# Reshaping a nanobody's interface with HPr

The nanobody covered a mixed surface on the phosphocarrier protein HPr from Bacillales: a helical patch of hydrophobic and charged side chains, beside polar loops bearing a pair of glutamates.

Target sequence: MEKASKQIIVNISEEQTITELSQLVQPFASEIFLKKLVNGNIIEVNLKSLLGLITLQLKNNDRITVRTVGEDCHEALNKVVAFLT

Starting nanobody: EVQLVESGGGLVQPGGSLRLSCAASGFDFSVRAMSWVRQAPGKGLEWIGRISLSGSTYYNPSLKSLVTISRDNSKNTLYLQMNSLRAEDTATYYCARRRNYQPGIDYEDDRSSYYWGQGTTVTVSS

The predicted pose of the binder on its target:
Amino acid sequence: MEKASKQIIVNISEEQTITELSQLVQPFASEIFLKKLVNGNIIEVNLKSLLGLITLQLKNNDRITVRTVGEDCHEALNKVVAFLT
Amino acid sequence: EVQLVESGGGLVQPGGSLRLSCAASGFDFSVRAMSWVRQAPGKGLEWIGRISLSGSTYYNPSLKSLVTISRDNSKNTLYLQMNSLRAEDTATYYCARRRNYQPGIDYEDDRSSYYWGQGTTVTVSS
């Protein structure tokens, strides 16, 4: 199964919403995950789950890894990275 | 580099209609909200409205009945439809995109918080 990943520093504007990110990724066939280190613990959530995204508490300057798995994994990665940076 | 190029301005009679375009490049247009702003001669900037990446629109209440914002993500183009134009709508019209957060930079001025195009001038006159 094809895979892609990238580590980024989150840098979004106040006009962007977490709901828009969740909606943006729904058409991709790939699984999409965001991973963040919190107090020494790794937290990884499925980006297609709005509840998971809210739980991650994504903020500007967070260092995260975007990980995609599937046939459109590169396109999915590029879209998420474009939204978050 | 982010570039925004407005077009479609010109002379139009009162009561007329006009559609402005904004060609965007240098960024992924499909993942950004976009805005229209205008400046009448000798006046300050007046916010017209914003359209989200999915097409939801938000308008200045004073202009809501006169304008419609739309976008075509496949063409990287933002549109402003204006109807029932009056002399007071004479202005330079700009498309704009909000800048991302940048640590250590203070964007207190609303003008510096956006990328701007060069503008397109609309003159409403008999």

Nothing was measured in a laboratory, and every structure and outcome was a computed prediction. Numbering runs sequentially along each chain, without an antibody scheme. All mutations were made in the nanobody, always on the best design so far, called the parent sequence.

## Round 1

Glutamine went in place of Arg32, aspartate in place of Arg98 and valine in place of Tyr101. Arg32 had hydrogen-bonded to target Gln16, Arg98 had formed a salt bridge with target Glu14, and Tyr101 had contacted target Asn11 and Asn60. The prediction: a far worse binder. No reliable pose emerged, perhaps partly because aspartate brought negative charge to an acidic loop.

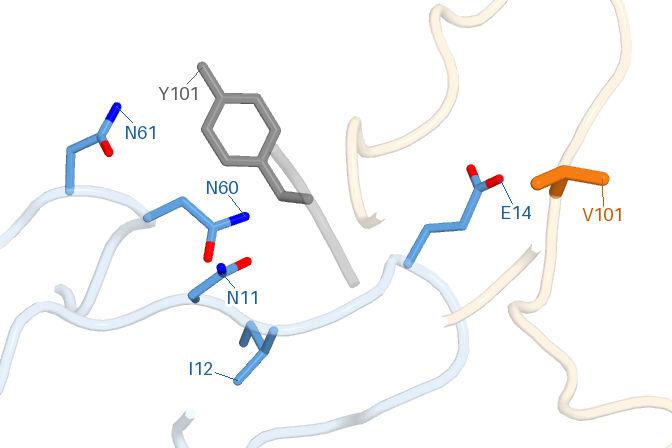
Valine (orange) in place of Tyr101 (gray), overlaid on the parent's pose near target Asn11, Ile12 and Asn60 (blue). Each close-up shows one of several predicted models, with close polar atoms joined by dashes; the text counts only contacts that most of the models share.

## Round 2

Arginine came in place of Ser52, which had grazed target Glu20, and asparagine in place of both Arg98 and Tyr101, which had lain against HPr's loops. With these present, predicted binding fell. The new contacts were uncertain, but a neutral asparagine could not have preserved the salt bridge.

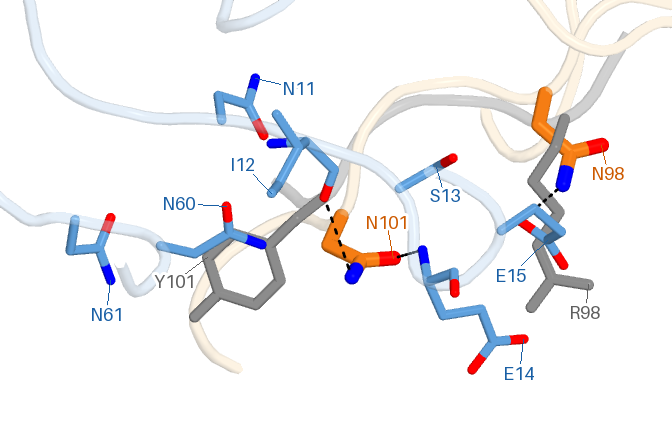
Asparagines in place of Arg98 and Tyr101, near target Asn11, Glu14 and Asn60.

## Round 3

This round put tyrosine in place of Ala33, alanine in place of Ser52 and phenylalanine in place of Leu53. Ala33 had brushed target Glu15, while Ser52 bordered target Glu20 and Leu53 rested against it. Predicted affinity afterward: greatly reduced. The nanobody could not be placed convincingly, and the added bulk may have crowded the interface.

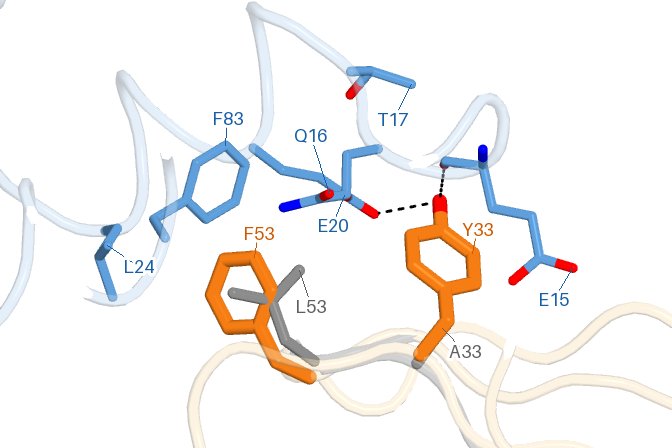
Phenylalanine in place of Leu53 and tyrosine in place of Ala33, near target Glu15, Glu20 and Leu24.

## Round 4

The mutations were arginine in place of Ser35, proline in place of Arg50, histidine in place of Arg98 and aspartate in place of Tyr101. The first three had surrounded target Glu15, and Tyr101 had leaned on target Asn60. The computed result: a much poorer binder. Its pose was unresolved, plausibly because both original arginines had suited the acidic loop.

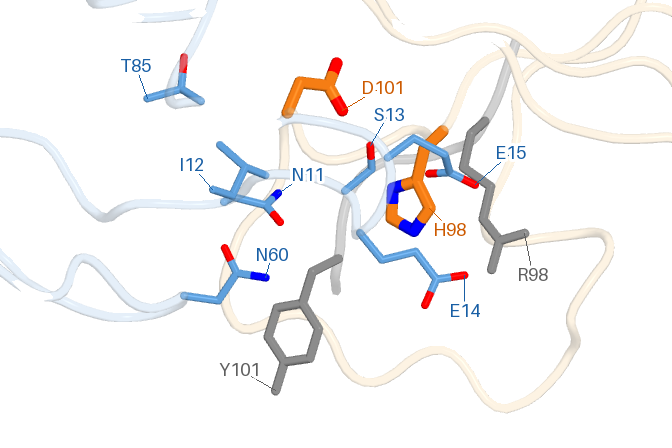
Histidine in place of Arg98 and aspartate in place of Tyr101, near target Glu14, Glu15 and Asn60.

## Round 5

Tyrosine stood in place of Asp28, methionine in place of Val31 and glutamine in place of Tyr101. Asp28 had paired with target Lys79, Val31 had nestled against target Leu24, Ala82 and Phe83, and Tyr101 had met target Asn60. With these in place, predicted binding fell steeply. No dependable geometry remained, possibly reflecting a lost salt bridge and disturbed hydrophobic packing.

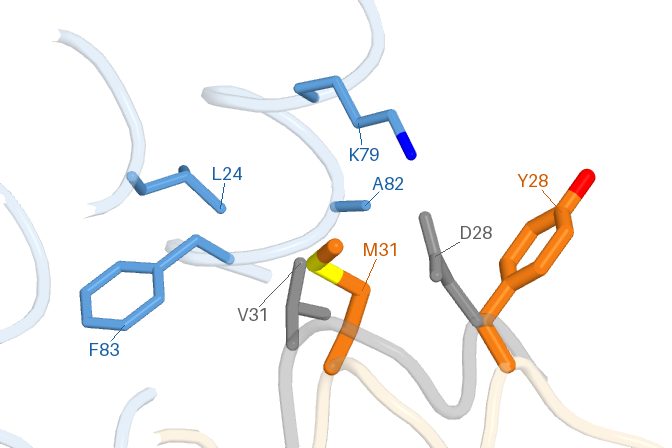
Methionine in place of Val31 and tyrosine in place of Asp28, near target Leu24, Lys79 and Phe83.

## Round 6

Lysine went in place of Arg32, arginine in place of Leu53 and phenylalanine in place of Asp106. The first two had contacted target Gln16 and Glu20 respectively, while Asp106 had no regular partner. Modelled affinity after the change was sharply reduced. The arrangement was unclear, though a charge at position 53 may have suited the nearby hydrophobic patch poorly.

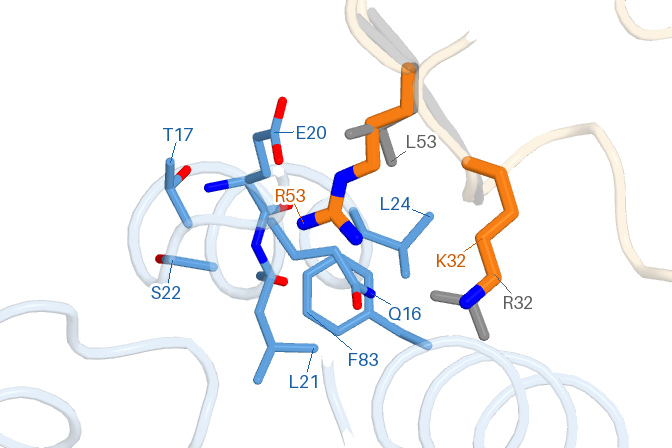
Lysine in place of Arg32 and arginine in place of Leu53, overlaid on the parent's pose near target Gln16, Glu20 and Leu24.

## Round 7

The variant had methionine in place of Arg32, histidine in place of Arg98 and isoleucine in place of Tyr101, altering the partners of target Gln16, Glu14 and Asn60. The prediction: a far weaker binder. It lacked a trustworthy pose, and the greasier, less charged side chains probably matched these polar loops badly.

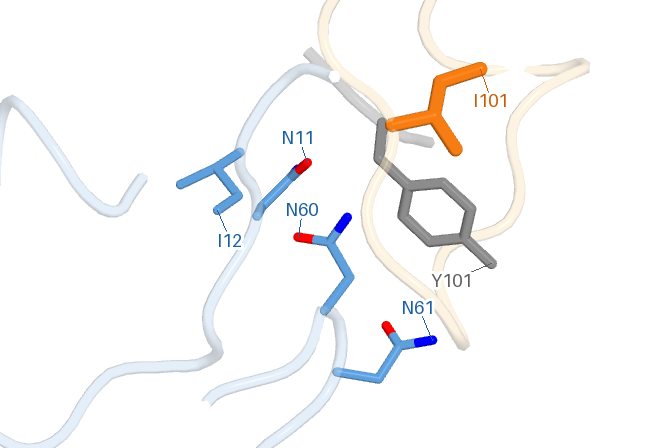
Isoleucine in place of Tyr101, overlaid on the parent's pose near target Asn11 and Asn60.

## Round 8

Serine came in place of Ala33, phenylalanine in place of Leu53 and proline in place of Asp106. Ala33 had skimmed target Glu15, Leu53 had met target Glu20, and Asp106 had made no lasting contact. With this trio installed, predicted binding dropped. No clear contacts explained it, although proline might have bent the CDR3 loop unfavorably.

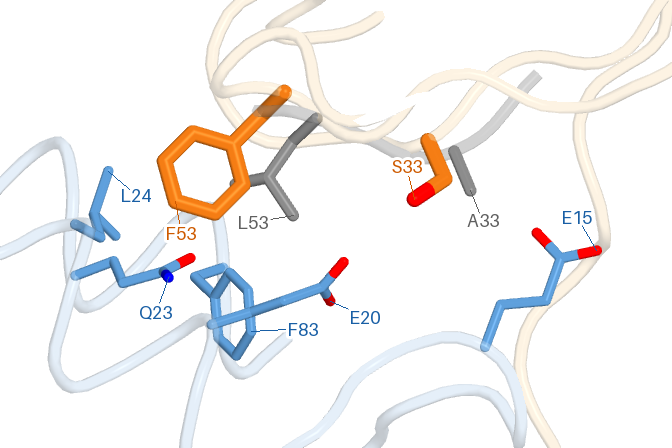
Phenylalanine in place of Leu53 and serine in place of Ala33, near target Glu15, Glu20 and Leu24.

## Round 9

This round put leucine in place of Arg32, lysine in place of Arg50 and histidine in place of Tyr114. Arg32 had bonded to target Gln16, while Arg50 pressed against target Glu15 and Tyr114 hydrogen-bonded to it. Expected affinity afterward: much reduced. The complex was poorly defined, perhaps because several polar contacts were disturbed together.

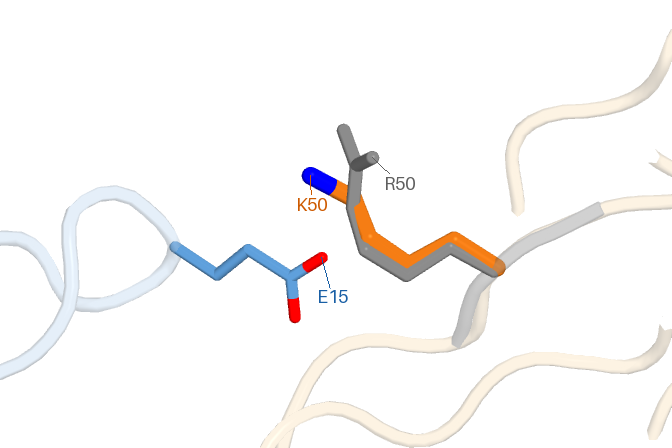
Lysine in place of Arg50, overlaid on the parent's pose beside target Glu15.

## Round 10

Glutamate stood in place of Asp28, threonine in place of Val31 and leucine in place of Gln102. The originals had, respectively, paired with target Lys79, covered the hydrophobic patch and grazed target Asn11. With these in place, computed binding fell sharply. No firm pose resulted, but glutamate's extra length or threonine's hydroxyl may have spoiled a close fit.

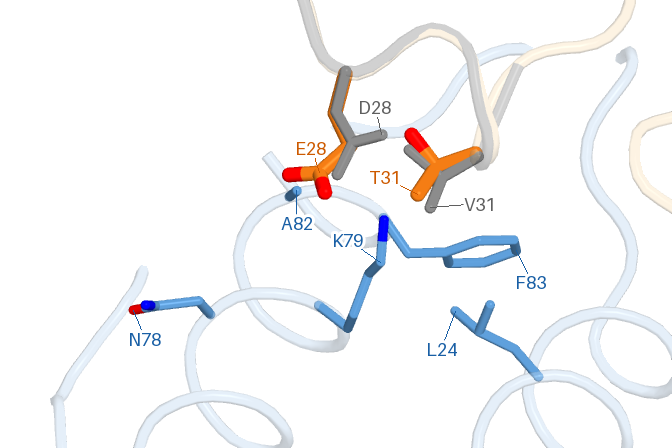
Threonine in place of Val31 and glutamate in place of Asp28, overlaid on the parent's pose near target Leu24, Lys79 and Phe83.

## Round 11

The parent sequence, still the starting nanobody, received phenylalanine in place of Leu53 and lysine in place of both Ser112 and Ser113. Leu53 had rested on target Glu20, and neither serine had consistently reached HPr. Predicted affinity afterward: improved.

Phe53 spread across target Glu20, Gln23 and Leu24, while the lysines found no steady partner. Binder Arg32 moved its hydrogen bond from target Gln16 to Ser13 but still lay against Gln16, and binder Asn100 gained contact with target Ile12. The ring probably covered the helix better, and the lysines may have complemented HPr's acidity from a distance. Phenylalanine had also appeared in the losing variants of rounds 3 and 8, so it could not be credited alone. All three mutations entered the parent sequence.

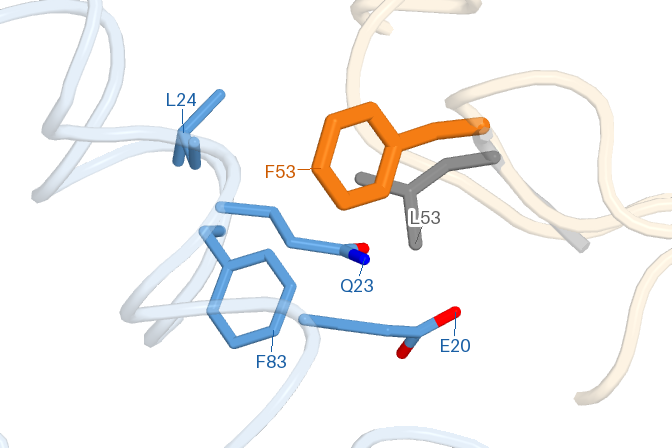
Phenylalanine in place of Leu53, near target Glu20, Gln23, Leu24 and Phe83.

## Round 12

Serine went in place of Arg32, tryptophan in place of Phe53 and histidine in place of both Arg99 and Pro103. Arg32 had bonded to target Ser13, Phe53 had covered the helix, and the others had brushed HPr's loops. The prediction: a much worse binder. Its placement was uncertain, but serine was plausibly too short or tryptophan too broad.

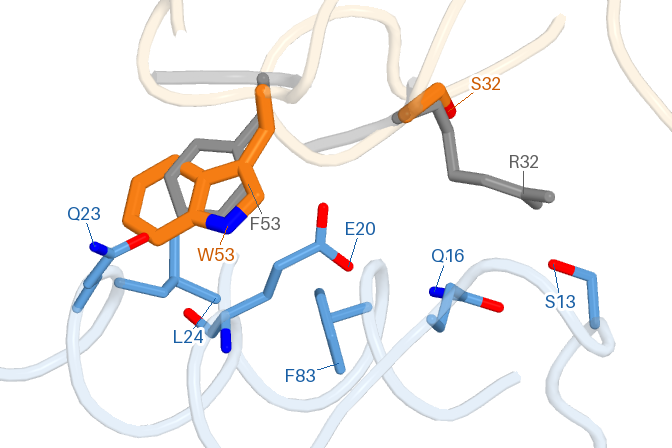
Tryptophan in place of Phe53 and serine in place of Arg32, overlaid on the parent's pose near target Ser13, Glu20 and Leu24.

## Round 13

The mutations were glycine in place of Ser52, arginine in place of Phe53, alanine in place of Lys113 and phenylalanine in place of Tyr114. The first two had adjoined target Glu20, Lys113 had lacked a partner, and Tyr114 had bonded to target Glu15. With these present, predicted binding plunged. No credible pose appeared, and as in round 6, arginine may have been a poor substitute for hydrophobic packing.

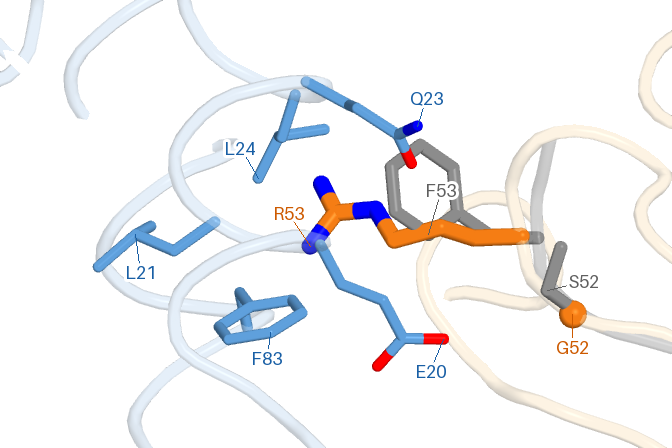
Arginine in place of Phe53 and glycine in place of Ser52, overlaid on the parent's pose near target Glu20 and Leu24.

## Round 14

Serine came in place of Ala33, alanine in place of Ser52, threonine in place of Ser54 and valine in place of Ile105. The first three had lightly touched target Glu15, Glu20 and Gln23 respectively, while Ile105 had no stable contact. With these in place, predicted binding rose.

Thr54 settled against target Gln23, and binder Phe53 exchanged that residue for target Phe83. Ser33 and Ala52 stayed marginal, Val105 remained unengaged, and binder Tyr114 lost its hydrogen bond to target Glu15. Threonine's added methyl and the meeting of aromatic rings may have tightened the packing, though no mutation was tested alone. All four were carried forward in the parent sequence.

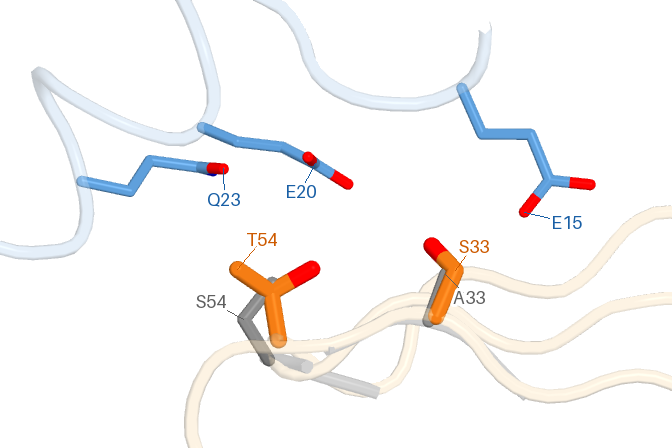
Threonine in place of Ser54 and serine in place of Ala33, near target Glu15, Glu20 and Gln23.

## Round 15

This round put aspartate in place of Ser30, histidine in place of Phe53 and serine in place of Arg99. Ser30 had hydrogen-bonded to target Lys79, Phe53 had lain on target Glu20, Leu24 and Phe83, and Arg99 had skimmed target Ser13. Modelled affinity afterward: greatly reduced. The contacts were unresolved, though histidine was perhaps too polar for the patch.

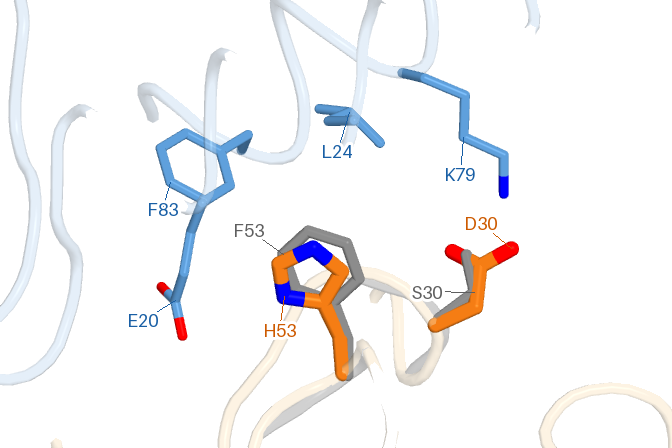
Histidine in place of Phe53 and aspartate in place of Ser30, overlaid on the parent's pose near target Leu24, Lys79 and Phe83.

## Round 16

Lysine stood in place of Arg32, glutamate in place of Val105 and aspartate in place of Glu108. Only Arg32 had steadily engaged the target, at Ser13 and Gln16. The computed verdict: a far poorer binder.

Lys32 merely brushed target Gln16, Ala82, Phe83 and Thr85, without the bond to Ser13, and neither acidic residue found a partner. Positive charge alone seemed insufficient without arginine's reach and branched hydrogen-bonding tip, although the CDR3 mutations could also have contributed.

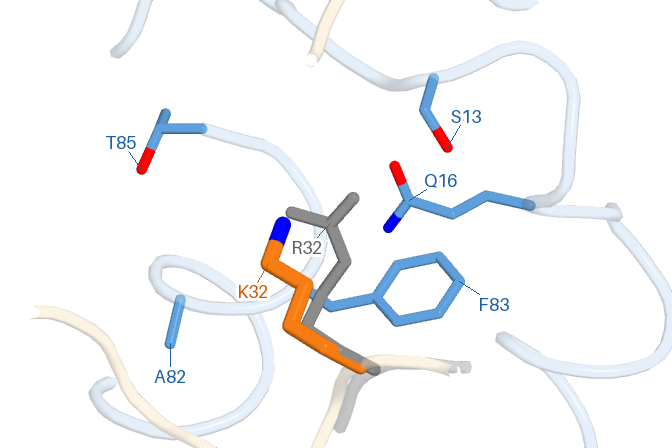
Lysine in place of Arg32, near target Ser13, Gln16 and Phe83.

## Round 17

Leucine went in place of both Asp28 and Arg50, proline in place of Phe53 and valine in place of Tyr101. The first three had met target Lys79, Glu15 and the hydrophobic patch, while Tyr101 now bonded backbone to backbone with target Ile12 and leaned on target Asn60 and Asn61. With these installed, predicted binding fell heavily. No reliable pose survived, probably because contacts across the whole site were disrupted.

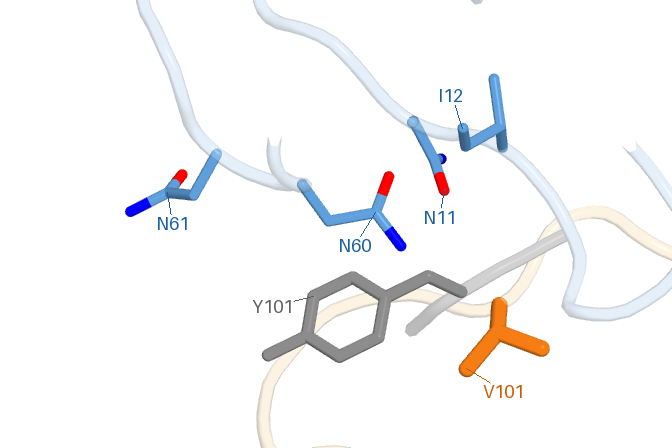
Valine in place of Tyr101, near target Ile12, Asn60 and Asn61.

## Round 18

Glycine came in place of Ser30, serine in place of Arg32 and histidine in place of Tyr114. The first two had bonded to target Lys79 and Ser13 respectively, and Tyr114 had grazed target Glu15. Expected affinity afterward was much reduced. The geometry was uncertain, but shortening both CDR1 side chains likely cost hydrogen bonds.

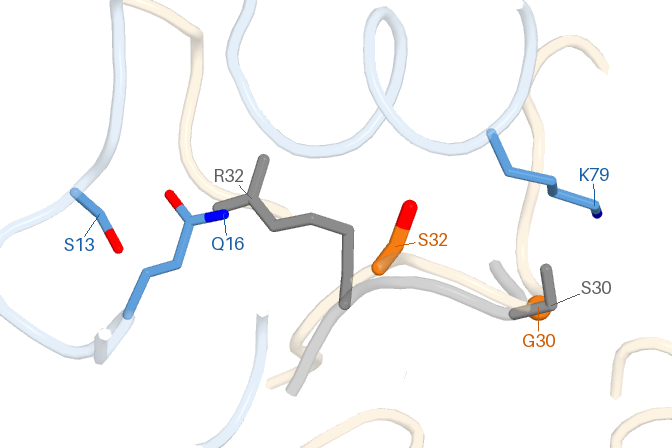
Serine in place of Arg32 and glycine in place of Ser30, near target Ser13, Gln16 and Lys79.

## The final design

The best design came from round 14 and carried Ser33, Ala52, Phe53, Thr54, Val105, Lys112 and Lys113. It was predicted to bind far better than the starting nanobody, with moderate confidence in the modelled interface.

Final sequence: EVQLVESGGGLVQPGGSLRLSCAASGFDFSVRSMSWVRQAPGKGLEWIGRIAFTGSTYYNPSLKSLVTISRDNSKNTLYLQMNSLRAEDTATYYCARRRNYQPGVDYEDDRKKYYWGQGTTVTVSS

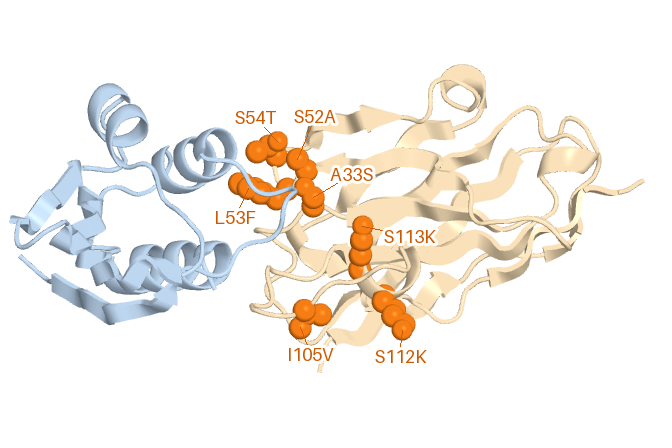
The final complex, with HPr pale blue, the nanobody pale orange and the side chains that differ from the start as orange spheres.

## What HPr wanted from a binder

On the helical patch, the predictions favored a compact hydrophobic Val31 and an aromatic Phe53 against target Leu24 and Phe83, with the binder's small Thr54 beside target Gln23. The binder's acidic Asp28 and hydroxyl-bearing Ser30 held target Lys79.

Along the loops, they favored arginines at binder positions 32, 50 and 98, facing the target stretch from Ser13 to Gln16. Binder Asn100 offered an amide to the target backbone, and binder Tyr101 lay against target Asn60 and Asn61.

Designs fared worse when they replaced those arginines or Tyr101, altered Asp28, Ser30 or Val31, or put arginine, histidine, proline or tryptophan at position 53. Since mutations always came in groups, each warning remained an inference. Overall, the predictions favored keeping the charged contacts intact while modestly extending the packing over the helices.